A single tryptophan lay among the strands, helices and loops of the binding site on the target, a family 32 glycosylhydrolase from Sarumanvirus, of which the sequence may be one domain. The structures and the effects of all mutations were computed, and none was measured.

Target sequence: MRYHPKPHMKFQQGRWTVRGTCGMQQRPRTTVHRTLDGAIGRVHAMLSANRMVRHPGTGCPRTAAQIREKPHFRPWAGRVQQLDGSYEWETGYEIFYLLGNQSRVRRNFHSTLVEVRRHLMQIETYNARRENERQGNRAVGR

Starting 87-residue minibinder: DDERRELEEQLRDILDELKRRLRMSDDEAREVLRKIILIMIRERGDGDDGEIAIKVPKDGRDIHIFVPRSRRSREILRDIYRRLFGR

Computed backbone of the complex, before any changes:
């Protein structure tokens, strides 16, 4: 697993700089930002990308077996692209979950914990229904 | 082979999510999926592979879809796009 030190942020000569390694990059890069919010956004993007390198296919910090037992969620901040190609910075929570007996860990984002809770309840209800259907099918014999 | 199968499954899952969570018709969901695939093909990023977060709004609700930003998948995605939306 590749080690990524925390990004370094400093204010110098009227500008904010962010330096560090990110993703699969082998050497540090420096970006310059005129606002603190821009620099903080870059730091969060780098931290998010560095977590995703540990799990390149899903970006999930848990195994599929752990996600099957229960969904996982965590704080997330990053660049979000619109369908027209533009983008904006968003903060909130990402969730990781599985539907039924599918093997692909799914991922979504919500801006509030209320939305996270609502989605997790929907996932739980769906999975319970599918599990009851599988147990019913097994009892009848396949 | 495996990479193409994984992408096709992911795209099918996205289509189903659009219909289920945003209650889109088949036509609406296909048009949004078309735009998502174009984003996946065109997104250059800043030189690193990773994921793209795409916001899909409908009727005052949003869902976010995370898709891979892989240069290696571009050729496969272009082929999938042509098969689904043009010949």
């Amino acid at each position: 697993m590749r080690y990524h030190p925390k990004p370094h942020m400093k204010f110098q000569q009227g500008r904010w700089t962010v330096r560090g390694t990110c993703g699969m990059q082998q050497r540090p890069r420096t970006t310059v930002h005129r606002t603190l919010d821009g620099a903080i956004g870059r730091v969060h993007a780098m931290l998010s990308a560095n977590r995703m390198v540990r799990h390149p296919g899903t970006g999930c910090p848990r195994t599929a077996a752990q996600i099957r037992e229960k969904p996982h969620f965590r704080p997330w901040a990053g660049r979000v692209q619109q369908l027209d190609g533009s983008y904006e910075w968003e903060t909130g929570y990402e969730i990781f979950y599985l539907l039924g007996n599918q093997s692909r860990v799914r991922r979504n984002f919500h801006s509030t914990l209320v939305e996270v809770r609502r989605h997790l309840m929907q996932i739980e209800t769906y999975n319970a229904r599918r599990e009851n259907e599988r147990q019913g099918n097994r009892a009848v014999g396949r | 082979d495996d990479e193409r199968r994984e992408l096709e499954e992911q795209l099918r899952d996205i289509l189903d999510e659009l219909k289920r969570r945003l209650r889109m018709s088949d036509d609406e969901a296909r048009e949004v999926l078309r735009k998502i695939i174009l984003i996946m093909i065109r997104e250059r990023g800043d030189g690193d592979d990773g994921e793209i977060a795409i916001k899909v709004p409908k009727d005052g609700r949003d869902i976010h879809i995370f898709v891979p930003r892989s240069r290696r998948s571009r050729e496969i995605l272009r082929d999938i796009y042509r098969r689904l939306f043009g010949r």

That tryptophan, target Trp76, touched Ala53 and Phe66 on the binder's two strands. The first strand paired with the backbone of target Gln81, the first helix presented acidic side chains to target Arg104 and Arg106, and the second helix rested on target Leu83.

In the first trial, V67A did not alter the predicted affinity. Neither valine nor alanine at this second-strand position made steady contact with the target, and the starting design remained the current lead.

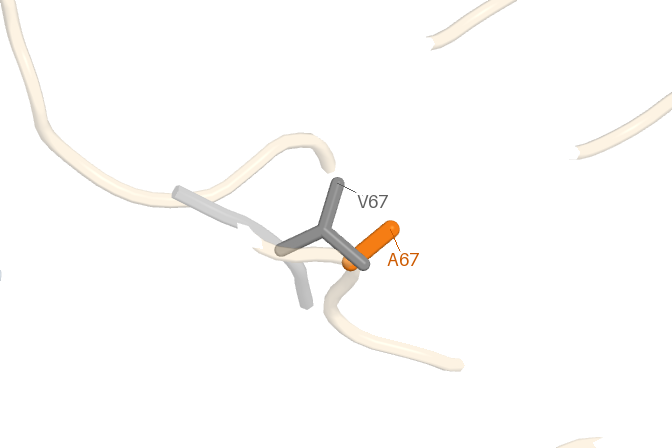
V67A, with no target residue near enough to draw; close-ups show old side chains in gray, new ones in orange and target residues in blue. Dashes in these pictures mark polar contacts in a single prediction; the text goes by what most predictions agree on, which may be fewer bonds.

Under K55S, predicted binding was worse. Serine kept the first strand's backbone pairing with target Gln81 but lost the lysine's salt bridges to Glu88 and Glu90, while the first helix lost contacts with target Tyr97 and His119. The acidic pair probably called for a long, positive side chain, and Lys55 stayed.

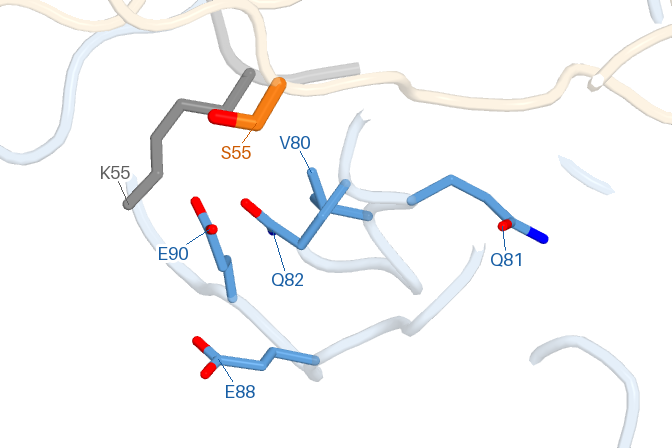
K55S beside target Gln81, Glu88 and Glu90.

The I39L mutation was expected to strengthen binding and became the current lead. Both isomers packed from the second helix against target Gln81 and Leu83. Binder Glu51 gained packing on target Ser48, although contacts with His119 and Asn108 lapsed. Leucine's branching may have fitted better, but the contacts did not establish why.

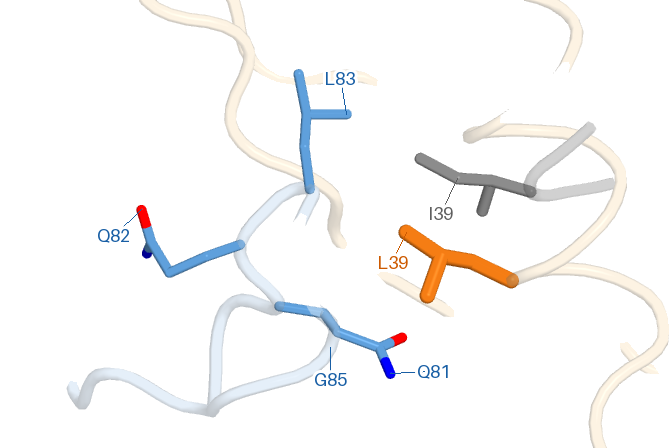
I39L beside target Gln81 and Leu83.

Following F66H, predicted binding was greatly reduced. On the second strand, phenylalanine had packed against target Trp76, Arg107, Asn108 and Phe109, whereas histidine reached only Trp76 and Arg107. The smaller, more polar ring was presumably a poor filling for this aromatic patch.

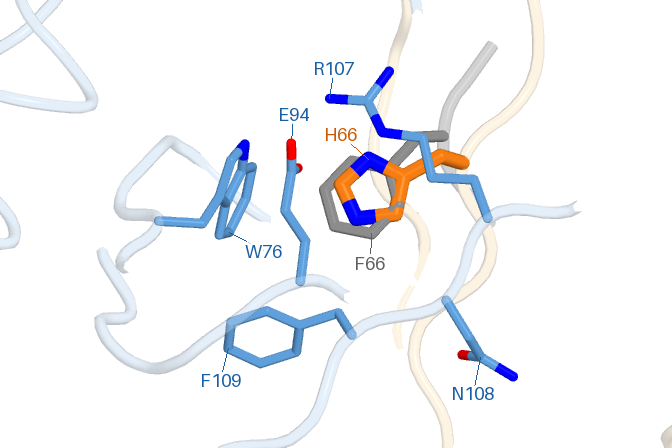
F66H among target Trp76, Arg107, Asn108 and Phe109.

The R44W+F66V variant was modelled to bind far worse and was dropped. Loop residue Arg44 had only grazed target Gln81 and Tyr87, and tryptophan found no steady partner. Val66 kept target Asn108 and Phe109 but gave up Trp76 and Arg107. As with histidine, incomplete coverage was a plausible cause, although R44W may have contributed.

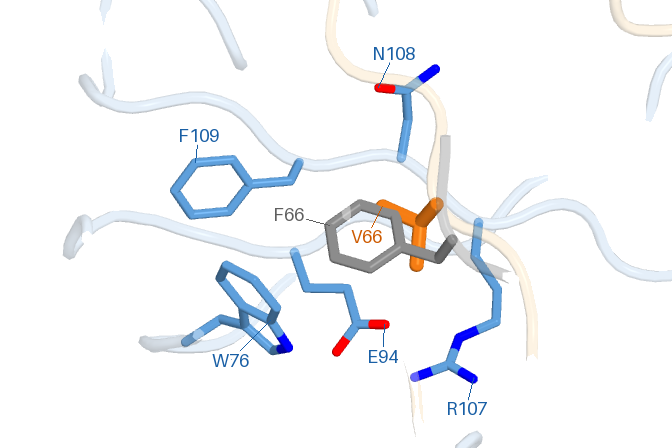
F66V among target Trp76, Arg107, Asn108 and Phe109.

The complex with Q10L+I63L was predicted to be tighter than that of the current lead, which it replaced. In the first helix, Leu10 brushed target Arg104 much as glutamine had, and in the second strand Leu63 newly came close to Asn108. Binder Arg21 packed on target His119 again and hydrogen-bonded to it. Leucine's preference for helices may have steadied the first helix, but neither mutation was tested alone.

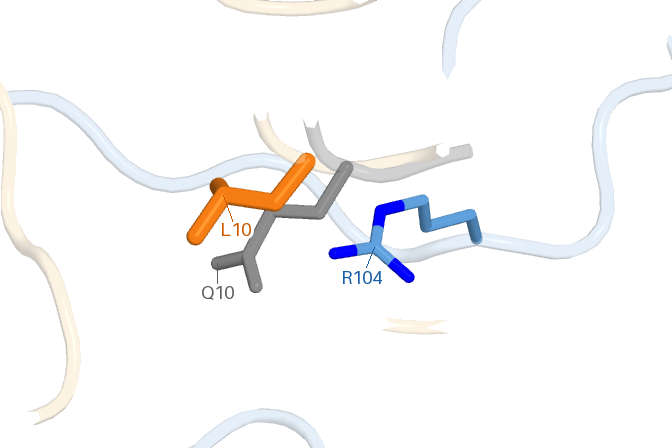
Q10L beside target Arg104.

The P57R+V67A pair increased the computed affinity and became the current lead. First-strand position 57 had no steady target contact before or after, and Ala67 only skimmed target Met52. Elsewhere, binder Glu6 formed a salt bridge to target Arg104, Asp48 paired with the backbone of Met24, and Lys55 packed on Gln82. Since V67A alone had been neutral, removing proline may have eased the strand into place, though that earlier test used a different background.

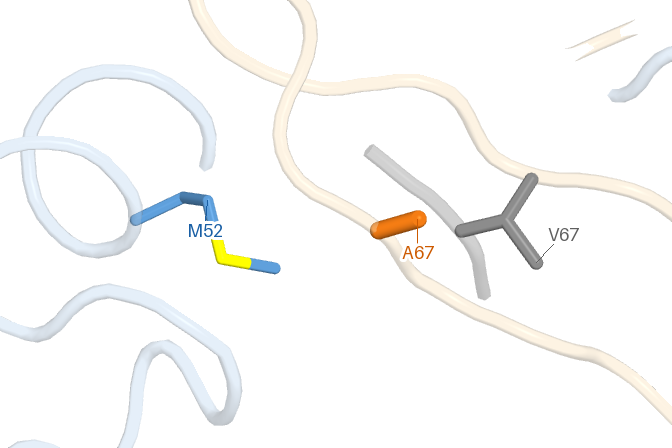
V67A beside target Met52.

Under E6D, predicted binding was essentially unaffected, and the mutation was not kept. The shorter acid lost the first helix's salt bridge from this position to target Arg104 and lay only at the fringe of Arg104 and Pro56. That bridge therefore seemed dispensable.

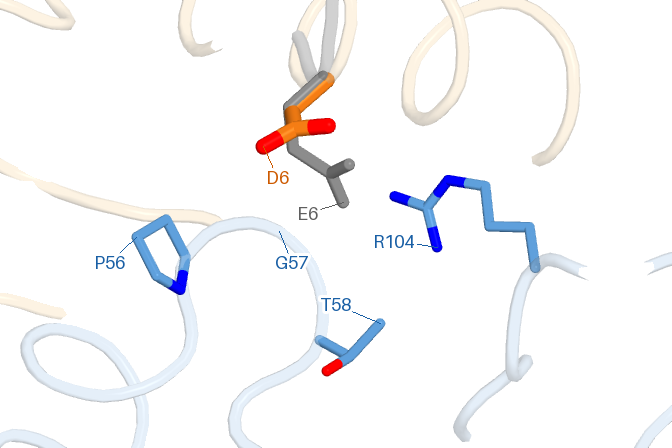
E6D near target Pro56 and Arg104.

The E6M+F66Y combination was expected to leave binding unchanged and was set aside. Met6 exchanged the Arg104 salt bridge for packing on target Pro56 and Gly57, while Tyr66 preserved phenylalanine's contacts with Trp76, Arg107, Asn108 and Phe109. The patch apparently accepted either six-membered ring, unless opposing effects had cancelled.

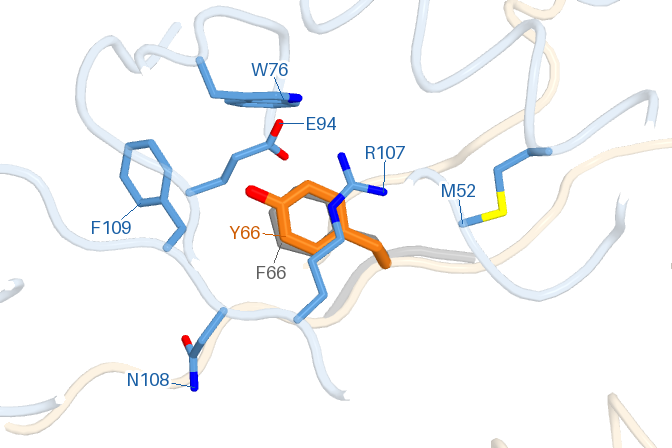
F66Y among target Trp76, Arg107, Asn108 and Phe109.

Following K55Y, predicted binding fell sharply. Lysine had paired with target Gln81, packed on Gln82 and bridged to Glu88 and Glu90, but the tyrosine variant could not be placed reliably on the target. Its contacts were thus unknown, although losing the positive charge again offered a likely explanation.

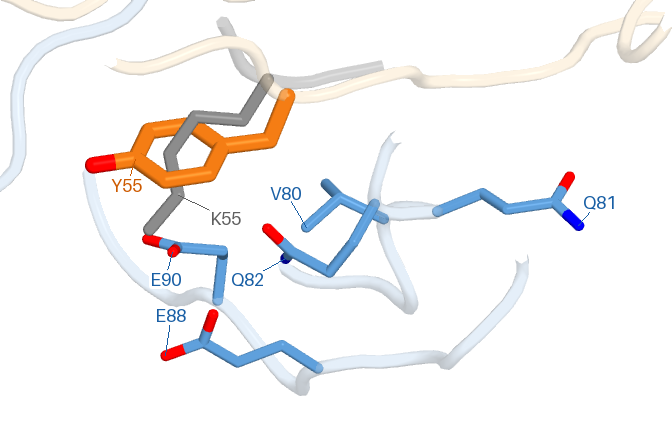
K55Y near target Gln81, Gln82, Glu88 and Glu90.

The K55A+F66Y variant was dropped, with far weaker modelled binding. Ala55 retained only the backbone pairing with target Gln81, whereas Tyr66 again preserved the ring's contacts. Binder Arg57 now reached target Gln82 and Glu90, evidently without making up the loss. The earlier tolerance of tyrosine at 66 and the cost of K55S both pointed to the missing lysine.

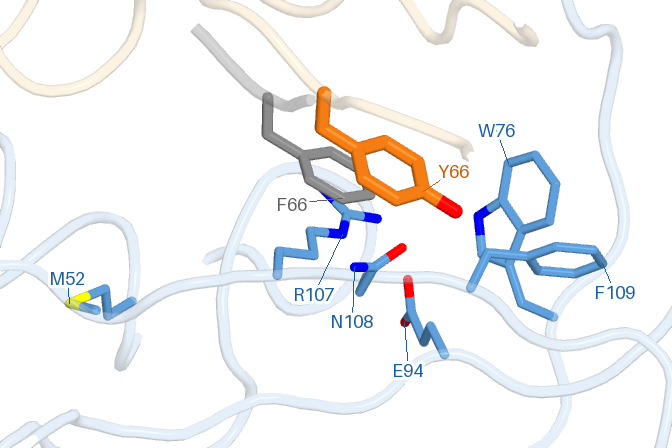
F66Y beside target Trp76, Arg107 and Phe109.

The complex with G50Y+H64W was predicted to be much looser than that of the current lead. Tyr50 pressed on target Gly23, Met24 and Val53, which the loop glycine had merely approached. On the second strand, Trp64 still packed on target Val80 and Phe109 but lacked histidine's hydrogen bonds to Glu90 and Asn108. Added bulk may have cost both loop freedom and polar pairing, though the two effects could not be separated.

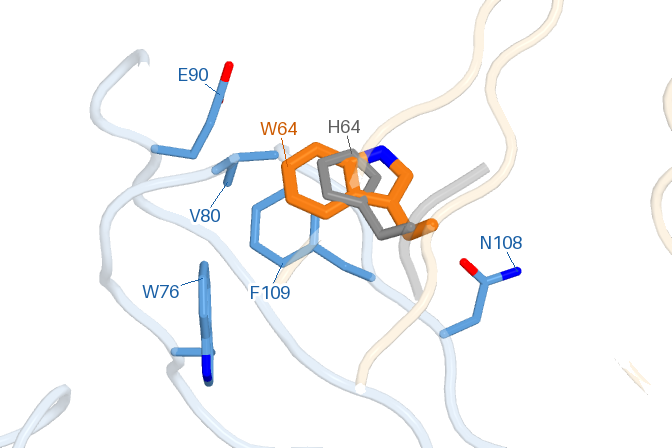
H64W among target Val80, Glu90, Asn108 and Phe109.

The D48N+I52N pair greatly decreased the computed affinity. Loop residue 48 lost its backbone hydrogen bonds to target Met24 and Gln25, and first-strand residue 52 traded a faint contact with Gln81 for one with Arg79. The first helix also lost contacts with target Arg104 and His119. Asparagine could in principle make the same backbone bonds as aspartate, so the loop had probably moved, perhaps because a polar residue at 52 disturbed the binder's own packing.

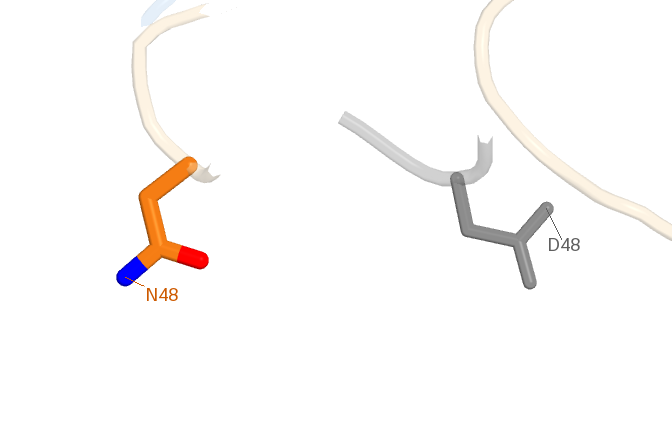
D48N, with the old binder laid onto the new pose and no target residue close enough to draw.

Under G50Y+S70E, predicted binding was worse. Tyr50 again packed on target Gly23 and Met24, while loop residue 70 lost its slight contact with Met24. Nearby, binder Asp48 lost its backbone bond to Met24 and Glu51 its packing on Ser48. Both variants carrying Tyr50 had fared poorly, suggesting that this loop suited glycine, but G50Y was never isolated.

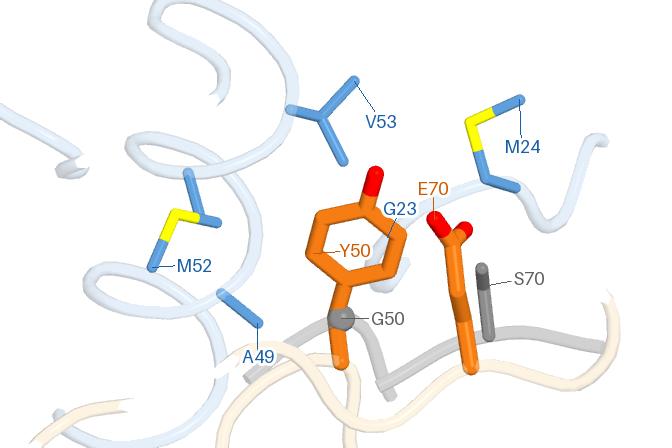
G50Y and S70E near target Gly23, Met24 and Val53.

The E6F+E51Q combination was expected to leave binding about the same and was not adopted. Phe6 gave up the Arg104 salt bridge to lie on target Pro56, Gly57 and Thr58. On the first strand, Gln51 lost glutamate's contacts with target Ser48 but stayed against Ala49 and Met52, and a hydrogen bond replaced the salt bridge to Arg107. Shape and hydrogen bonding may have mattered more than charge at 51.

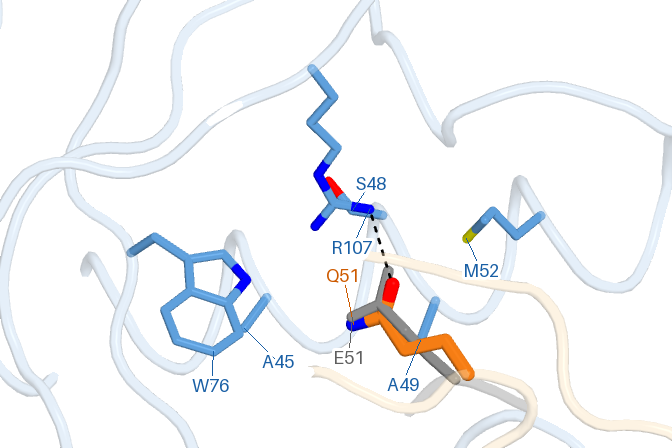
E51Q among target Ser48, Ala49, Met52 and Arg107.

Following R21Q+E51H, predicted binding was greatly reduced. Gln21 lost the arginine's hydrogen bond and packing with target His119, and His51 abandoned Ser48, Ala49, Met52 and Arg107 for Thr58. The binder shifted on the target, and its first helix lost salt bridges to Arg104 and Arg106. Either a shorter reach at 21 or a rigid ring at 51 could have been responsible.

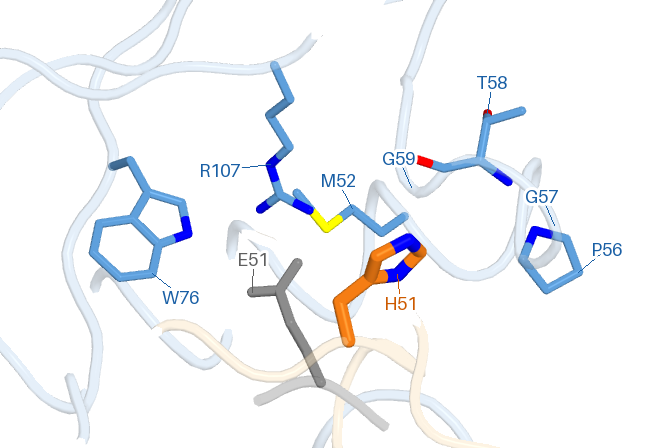
E51H near target Met52, Thr58 and Arg107.

The best design overall thus carried Q10L+I39L+P57R+I63L+V67A. It had a confidently modelled interface and was predicted to bind far better than the starting design.

Final sequence: DDERRELEELLRDILDELKRRLRMSDDEAREVLRKIILLMIRERGDGDDGEIAIKVRKDGRDLHIFAPRSRRSREILRDIYRRLFGR

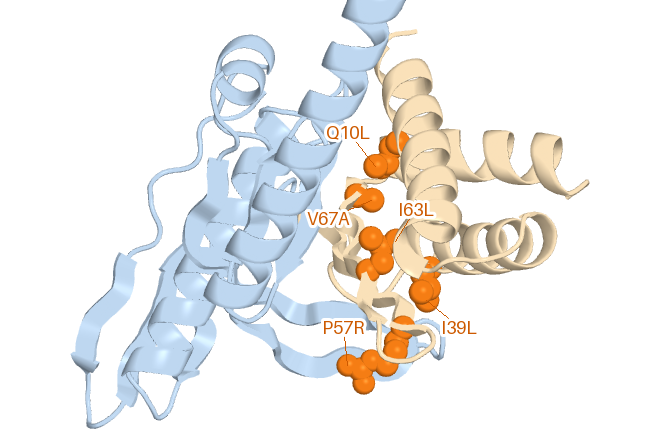
The final complex, with the target in pale blue, the binder in pale orange and the side chains that differ from the start as orange spheres.

Taken together, the predictions favored a binder strand paired with target Gln81, with lysine at 55 facing Glu88 and Glu90, and phenylalanine, or probably tyrosine, at 66 covering Trp76, Arg107, Asn108 and Phe109. Leucine was preferred to isoleucine at 39, against target Leu83. Glutamate or glutamine at 51 suited target Met52 and Arg107, and the first helix kept its acids toward Arg104 and Arg106, although position 6 tolerated varied side chains. Leu10 with Leu63, and Arg57 with Ala67, were favored as pairs.

The clearest things to avoid were an uncharged residue at 55 and a smaller side chain at 66. On the weaker evidence of paired mutations, the predictions also favored retaining binder His64 beside target Glu90, Arg21 beside His119, and Asp48, Gly50 and Ile52 in and next to the loop that met Met24.